Nanobody edits at the surface of a bacterial MIP18 family-like domain

The target is a bacterial MIP18 family-like domain-containing protein.

Target sequence: MKEDYSSLEDRIVSVLKRIYDPEIPVDIYELGLIYDIQVFHEKEVKIVMTLTTSNCPVADSLPIKVKEKVQSIEGIKKVDVILTFDPPWSREFMSEEARLELGML

Starting nanobody, numbered sequentially along the chain: QVQLVESGGGLVQAGGSLRLSCAASGSISNFFFNGWYRQAPGKQRELVATILTYGPPLYADSVKGRFTISRDNAKNTVYLQMNSLKPEDTAVYYCRHTAPLGSYLIDYWGQGTQVTVSS

Computed backbone of the complex, before any changes:
């Protein structure tokens, strides 16, 4: 199989899985913080995301970190990260893997 | 632009069912959020159900197990299946869709459809 990871969305997801919530030791993708990823033909990316609470102390820094990390992907021209709390995040958004990592033993 | 048109409301006896539809017209189909809200007379508008691009649907506690939200992307339409209806479900039901526009999010709302549940 040749390099079939050429989908820009797949590469973006891979990067997001390496970014962790500072309070919960789970990556932000498995935690369910990413509401949408939109990739446009000109290599422009929009990411809609949330935080676990609207009062989160990282409200300013985490979206910036997401933008910086995704923009470092070769071929991406522009990244817009849009923070929303509507709908508010829910524990039901966590993946099964995230629940396992949190020691829901 | 985008216009959202709700349909499927009406009068139904308690214990009955209705299916609401919210069809989006226009060229925009990049909604990441689709939701149903309701407002009873003299009350604040409240969230009923949501569906996102990623993740499972969410429901208000008062409707869990009775209502099901779904999306048909090919028809650009969102549905709310309402089963086991109760008089307290009587309200105007509104759909809401949200999409990114530039660096912002923009909301679209329907005009509402009346659901009346008689005892």
């Amino acid at each position: 199989m040749k390099e079939d990871y050429s989908s820009l969305e797949d590469r973006i997801v891979s990067v997001l899985k390496r970014i962790y919530d500072p309070e919960i030791p789970v990556d932000i993708y498995e935690l369910g913080l990413i509401y949408d990823i939109q990739v446009f033909h000109e290599k422009e990316v929009k990411i809609v995301m949330t935080l676990t609470t609207s009062n989160c102390p990282v409200a300013d820094s985490l979206p910036i970190k997401v933008k910086e990390k995704v923009q470092s992907i070769e071929g991406i021209k522009k990244v817009d990260v849009i923070l929303t709390f509507d709908p508010p995040w829910s524990r039901e958004f966590m993946s099964e893997e995230a629940r396992l990592e949190l020691g829901m033993l | 632009q985008v216009q959202l048109v709700e349909s499927g409301g009406g009068l139904v006896q308690a214990g009955g069912s209705l299916r609401l539809s919210c069809a989006a017209s226009g060229s925009i189909s990049n909604f990441f959020f689709n939701g149903w809200y309701r407002q009873a007379p003299g009350k604040q508008r409240e969230l009923v159900a949501t569906i996102l691009t990623y993740g499972p649907p969410l429901y208000a506690d008062s409707v869990k197990g009775r209502f099901t939200i779904s999306r048909d992307n090919a028809k650009n339409t969102v549905y709310l299946q309402m089963n086991s209806l109760k008089p307290e479900d009587t309200a105007v039901y509104y759909c809401r869709h949200t999409a990114p526009l530039g660096s912002y999010l923009i909301d679209y709302w329907g005009q509402g459809t009346q659901v009346t549940v008689s005892s």

Every structure and effect on binding described here is a computational prediction, not a measurement.

1. R96A is predicted to bind more weakly than the starting design, which serves as the reference. Arg96, in the binder's CDR3, forms a salt bridge with the target's Asp86. Alanine has neither the charge nor the reach to replace it and makes no lasting contact, which probably explains the loss.

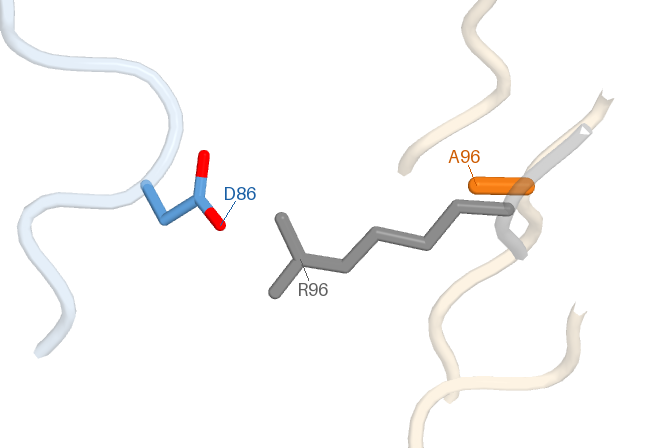
R96A beside the target's Asp86, with the old side chain in gray, the new one in orange and target residues in blue. Throughout, dashed lines are the polar contacts of just the one model drawn; the discussion ignores those that don't recur across predictions.

2. P57F leaves predicted binding essentially unchanged and is not kept. Pro57 in CDR2 only grazes the target's Glu92, and phenylalanine finds no stable partner. The binder's Pro56 also loses touch with Glu92, apparently at little cost.

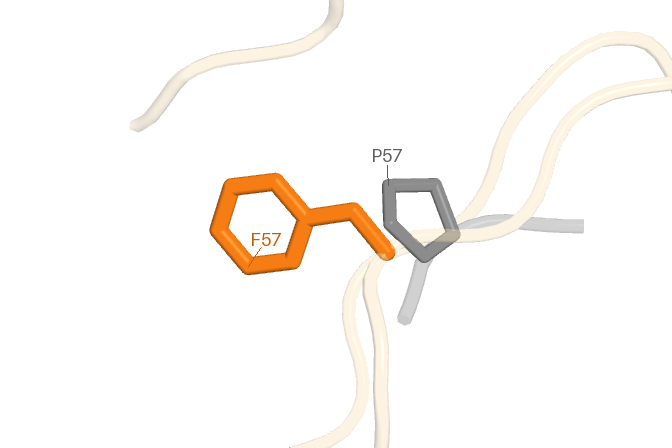
P57F, with no target residue near enough to be drawn.

3. N30R/L58G/P100T is expected to help and becomes the reference. In CDR1, Asn30 offers a backbone hydrogen bond to the target's Gln38, whereas Arg30 lies against that residue, forms a salt bridge with Asp36 and bonds to the Ile37 backbone. In CDR3, Thr100 keeps proline's contact with the target's Lys46 and adds a hydrogen bond to Gln38. In CDR2, Gly58 gives up most of leucine's packing against the target's Ser90, Glu92 and Phe93, while the binder's Thr53, Tyr54 and Tyr59 gain hydrogen bonds. The richer polar network plausibly accounts for the gain, but no single edit can be credited.

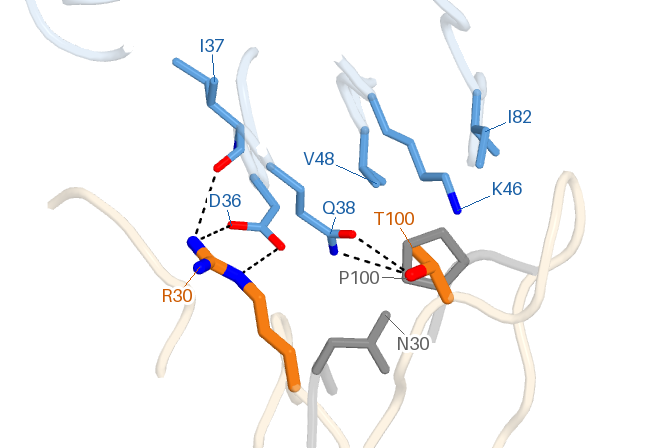
P100T and N30R near the target's Asp36, Ile37, Gln38 and Lys46.

4. F33G/L52Y/T53S ranks far lower than the reference. Glycine removes the CDR1 ring that rests on the target's Pro87. In CDR2, Tyr52 retains Pro87 but loses leucine's contacts with the target's Tyr35 and Phe93, and Ser53 keeps the bond to Asp36 but not that to the Tyr35 backbone. The binder's Tyr54 loses its bond to the target's Ile37, and its Asp107 approaches the like-charged Asp86. Lost hydrophobic packing is a likely cause, though the edits are not separated.

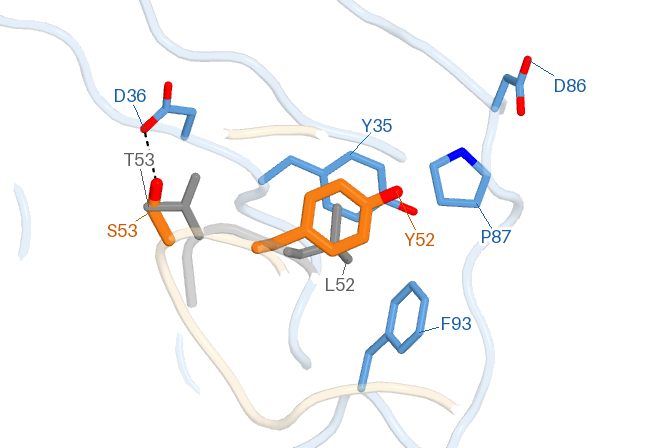
L52Y and T53S near the target's Tyr35, Asp36, Pro87 and Phe93.

5. For G55V the predicted effect is positive, and the mutant becomes the reference. Gly55 in CDR2 has no persistent partner, while valine settles against the target's Gly32 and Phe93. Covering this surface with a small nonpolar side chain seems to outweigh the accompanying losses: the binder's Thr53 gives up its hydrogen bonds, and Leu52 slips away from the target's Pro87.

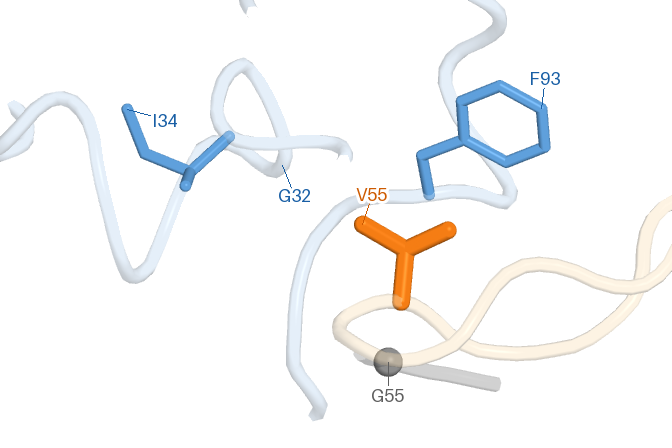
G55V with the target's Gly32, Ile34 and Phe93.

6. L52M is predicted to bind more tightly and is carried forward. Leucine at this point touches the target's Tyr35 and Phe93; methionine keeps both and recovers Pro87. Its longer, flexible side chain presumably spans this hydrophobic patch more easily.

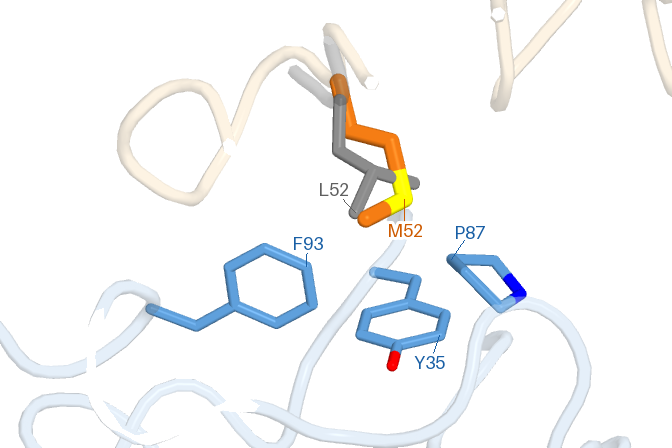
L52M with the target's Tyr35, Pro87 and Phe93.

7. M52Y is expected to hurt severely, so methionine stays. Tyrosine still meets the target's Pro87 and Phe93 but loses Tyr35, as it does in mutant 4. Hydrogen bonds from the binder's Arg30 to the target's Ile37, and from its Tyr59 to Glu92, also vanish. The rigid ring appears to fit poorly enough to disturb distant contacts.

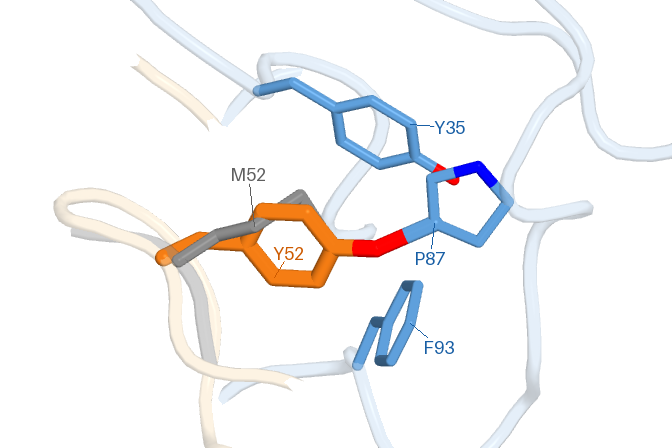
M52Y with the target's Tyr35, Pro87 and Phe93.

8. F33L/Y54S/G102L has a large negative predicted effect and is discarded. Leu33 still touches the target's Pro87, and Leu102 in CDR3 preserves the backbone hydrogen bond to Lys46. The main change is in CDR2, where Tyr54 bonds to the target's Glu9 and Ile37 backbone and lies against Tyr29 and Asp36. Serine trades all this for contact and a backbone bond with Tyr35. Losing the tyrosine is the likeliest cause, although that edit is not tested alone.

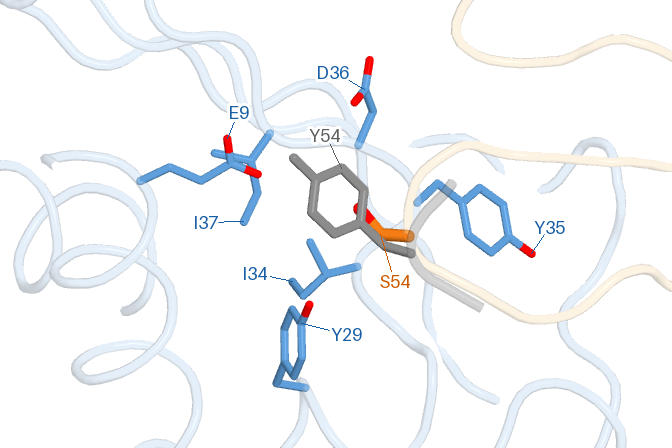
Y54S among the target's Glu9, Tyr29, Tyr35, Asp36 and Ile37.

9. F33G/M52I/T53S ranks lower, and the reference stands. Ile52 retains methionine's partners on the target, and Ser53 merely brushes Tyr35 and Asp36. Gly33 again abandons the target's Pro87, and the binder's Asp107 again nears Asp86. The missing ring and the charge repulsion may be responsible, but a poorer fit of isoleucine cannot be excluded.

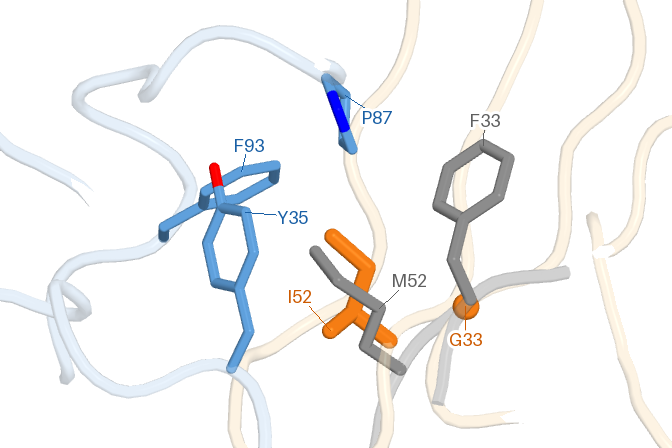
M52I and F33G near the target's Tyr35, Pro87 and Phe93.

10. M52K/Y59S/T100V is predicted to bind far more weakly and is set aside. No reliable bound arrangement emerges, so the new contacts are unknown. Lysine would bring a charge into the hydrophobic patch that Met52 covers, and valine lacks the hydroxyl with which Thr100 can bond to the target's Gln38. Serine replaces Tyr59, a CDR2 residue whose backbone bonds to the target's Glu92. Any of these edits could contribute.

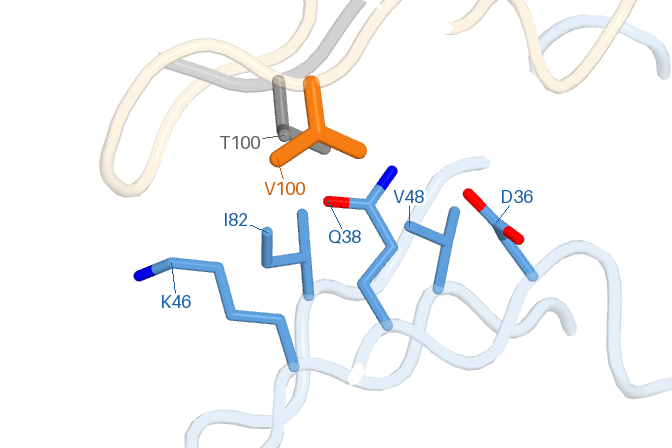
T100V near the target's Gln38, Lys46, Val48 and Ile82.

11. L105I makes no appreciable predicted difference, and leucine is retained. Both isomers at this CDR3 position rest against the target's Ile82 and Thr84, suggesting tolerance of side-chain shape. The binder's Thr100 gains contact with Ile82 while its Asp61 nears the like-charged Glu92, with no net effect.

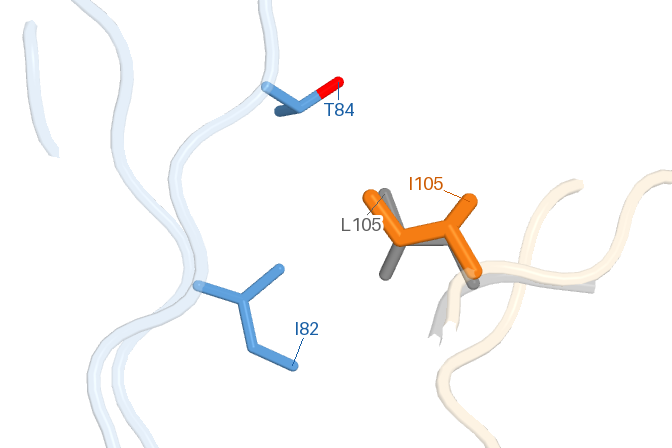
L105I with the target's Ile82 and Thr84.

12. T53S alone ranks level with the reference and is not adopted. Thr53 in CDR2 no longer engages the target consistently, and serine only skims the target's Tyr35. This suggests that the other edits drive the loss in mutant 9.

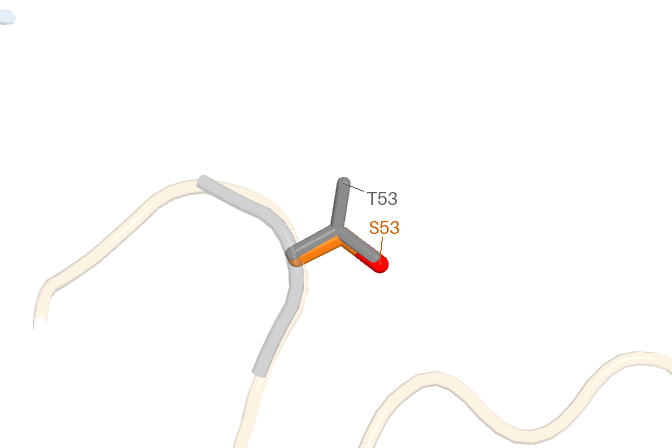
T53S, with no target residue within drawing range.

13. P56F/G58L/G102E is expected to hurt and is dropped. In CDR2, Phe56 exchanges proline's firm contact with the target's Phe93 for glancing ones around it. Leu58 restores packing against the target's Ser90, Glu92 and Phe93, but the bond from the binder's Tyr59 to Glu92 disappears. Glu102 keeps the backbone bond to the target's Lys46 without forming a salt bridge, and the binder's Asp107 approaches Asp86. Added bulk may unsettle CDR2, though the cause is not isolated.

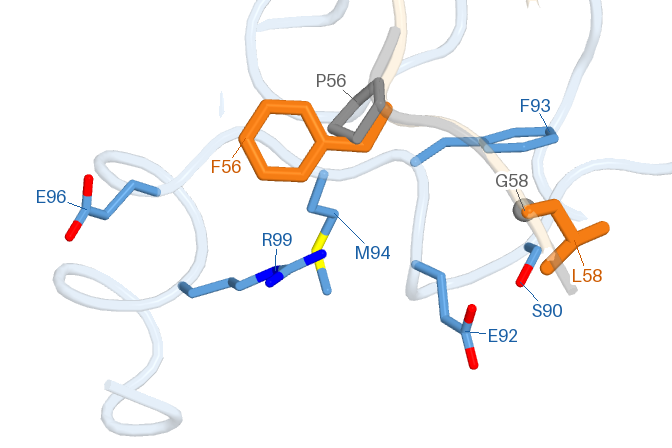
P56F and G58L near the target's Ser90, Glu92, Phe93 and Met94.

14. With G102A the predicted effect is neutral, and glycine remains. This CDR3 position bonds to the target's Lys46 through its backbone, which alanine does equally well.

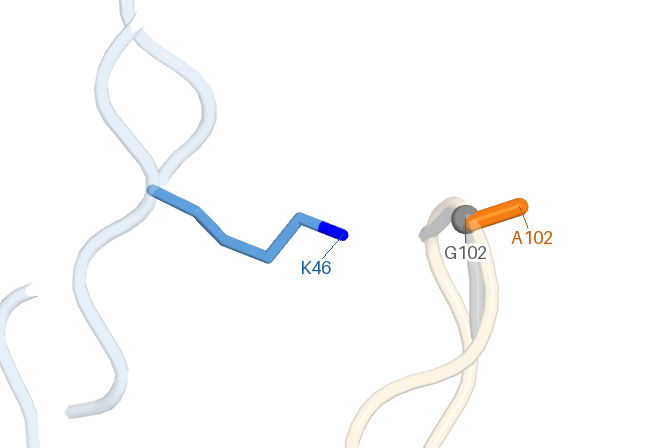
G102A beside the target's Lys46.

15. L105M is expected neither to help nor to hurt and is not kept. Like leucine and isoleucine, methionine lies against the target's Ile82 and Thr84, so its extra reach seems to offer nothing here.

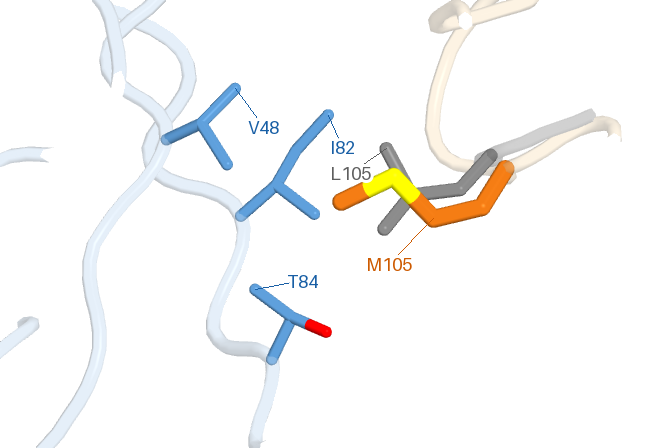
L105M with the target's Val48, Ile82 and Thr84.

16. Y104R ranks about the same as the reference, which is unchanged. Either side chain at this CDR3 position makes only marginal contact with the target's Ile82, and the new charge finds no partner. The binder's Pro56 gains contact with the target's Met94, without evident benefit.

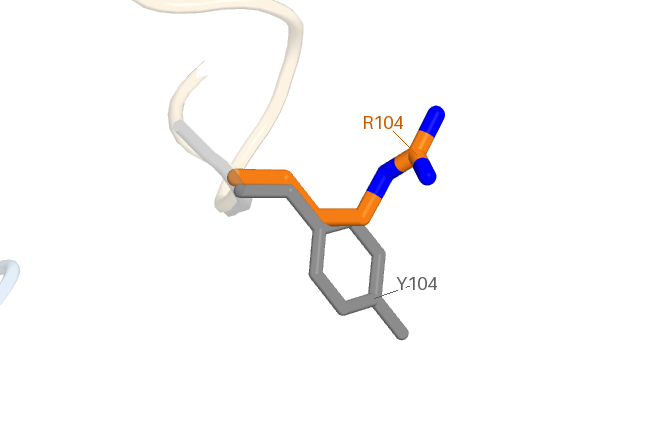
Y104R, with no target residue close enough to appear.

The best design overall is mutant 6, which carries N30R/L52M/G55V/L58G/P100T and is predicted to bind far more tightly than the starting nanobody, with a confidently modelled interface.

Final sequence: QVQLVESGGGLVQAGGSLRLSCAASGSISRFFFNGWYRQAPGKQRELVATIMTYVPPGYADSVKGRFTISRDNAKNTVYLQMNSLKPEDTAVYYCRHTATLGSYLIDYWGQGTQVTVSS

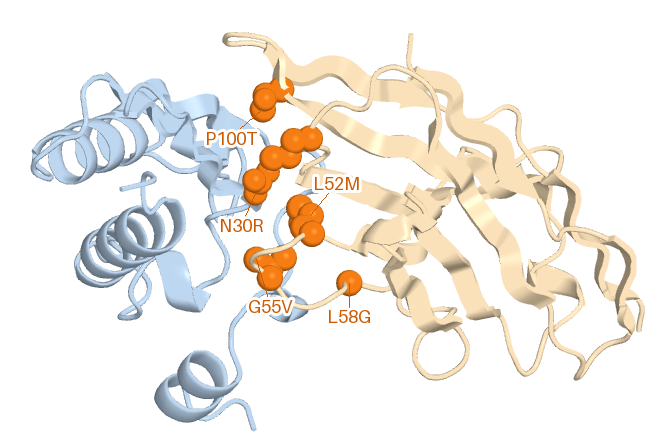
The whole final complex, with the target in pale blue, the binder in pale orange and side chains that differ from the start as orange spheres.

The predictions favor a binder that covers the target's Tyr35, Pro87 and Phe93 with well-fitted nonpolar side chains. Methionine at binder position 52 and valine at 55 have the most direct support, each improving the design on its own. Phe32, Phe33 and Pro56 of the binder complete this cover.

Around that patch, the predictions favor positive charges facing the target's acids: Arg96 against Asp86 and, without being tested alone, Arg30 against Asp36. The binder's unedited framework residue Lys64 also pairs with the target's Glu92 in the final model. Binder position 54 appears to need a large aromatic side chain able to bond to the target's Glu9, and position 100 suits a small hydroxyl-bearing one near Gln38. Positions 59 and 102 bond through their backbones, and 105 accepts leucine, isoleucine or methionine, while the single edits at 53, 57 and 104 change little.

The predictions argue most clearly against tyrosine at binder position 52 and against removing the Arg96 side chain. Less certainly, since the evidence comes from combined edits, they disfavor a charge at 52, smaller residues at 33 and 54, extra bulk at 56 and 58, and changes that bring the binder's Asp107 close to the target's Asp86.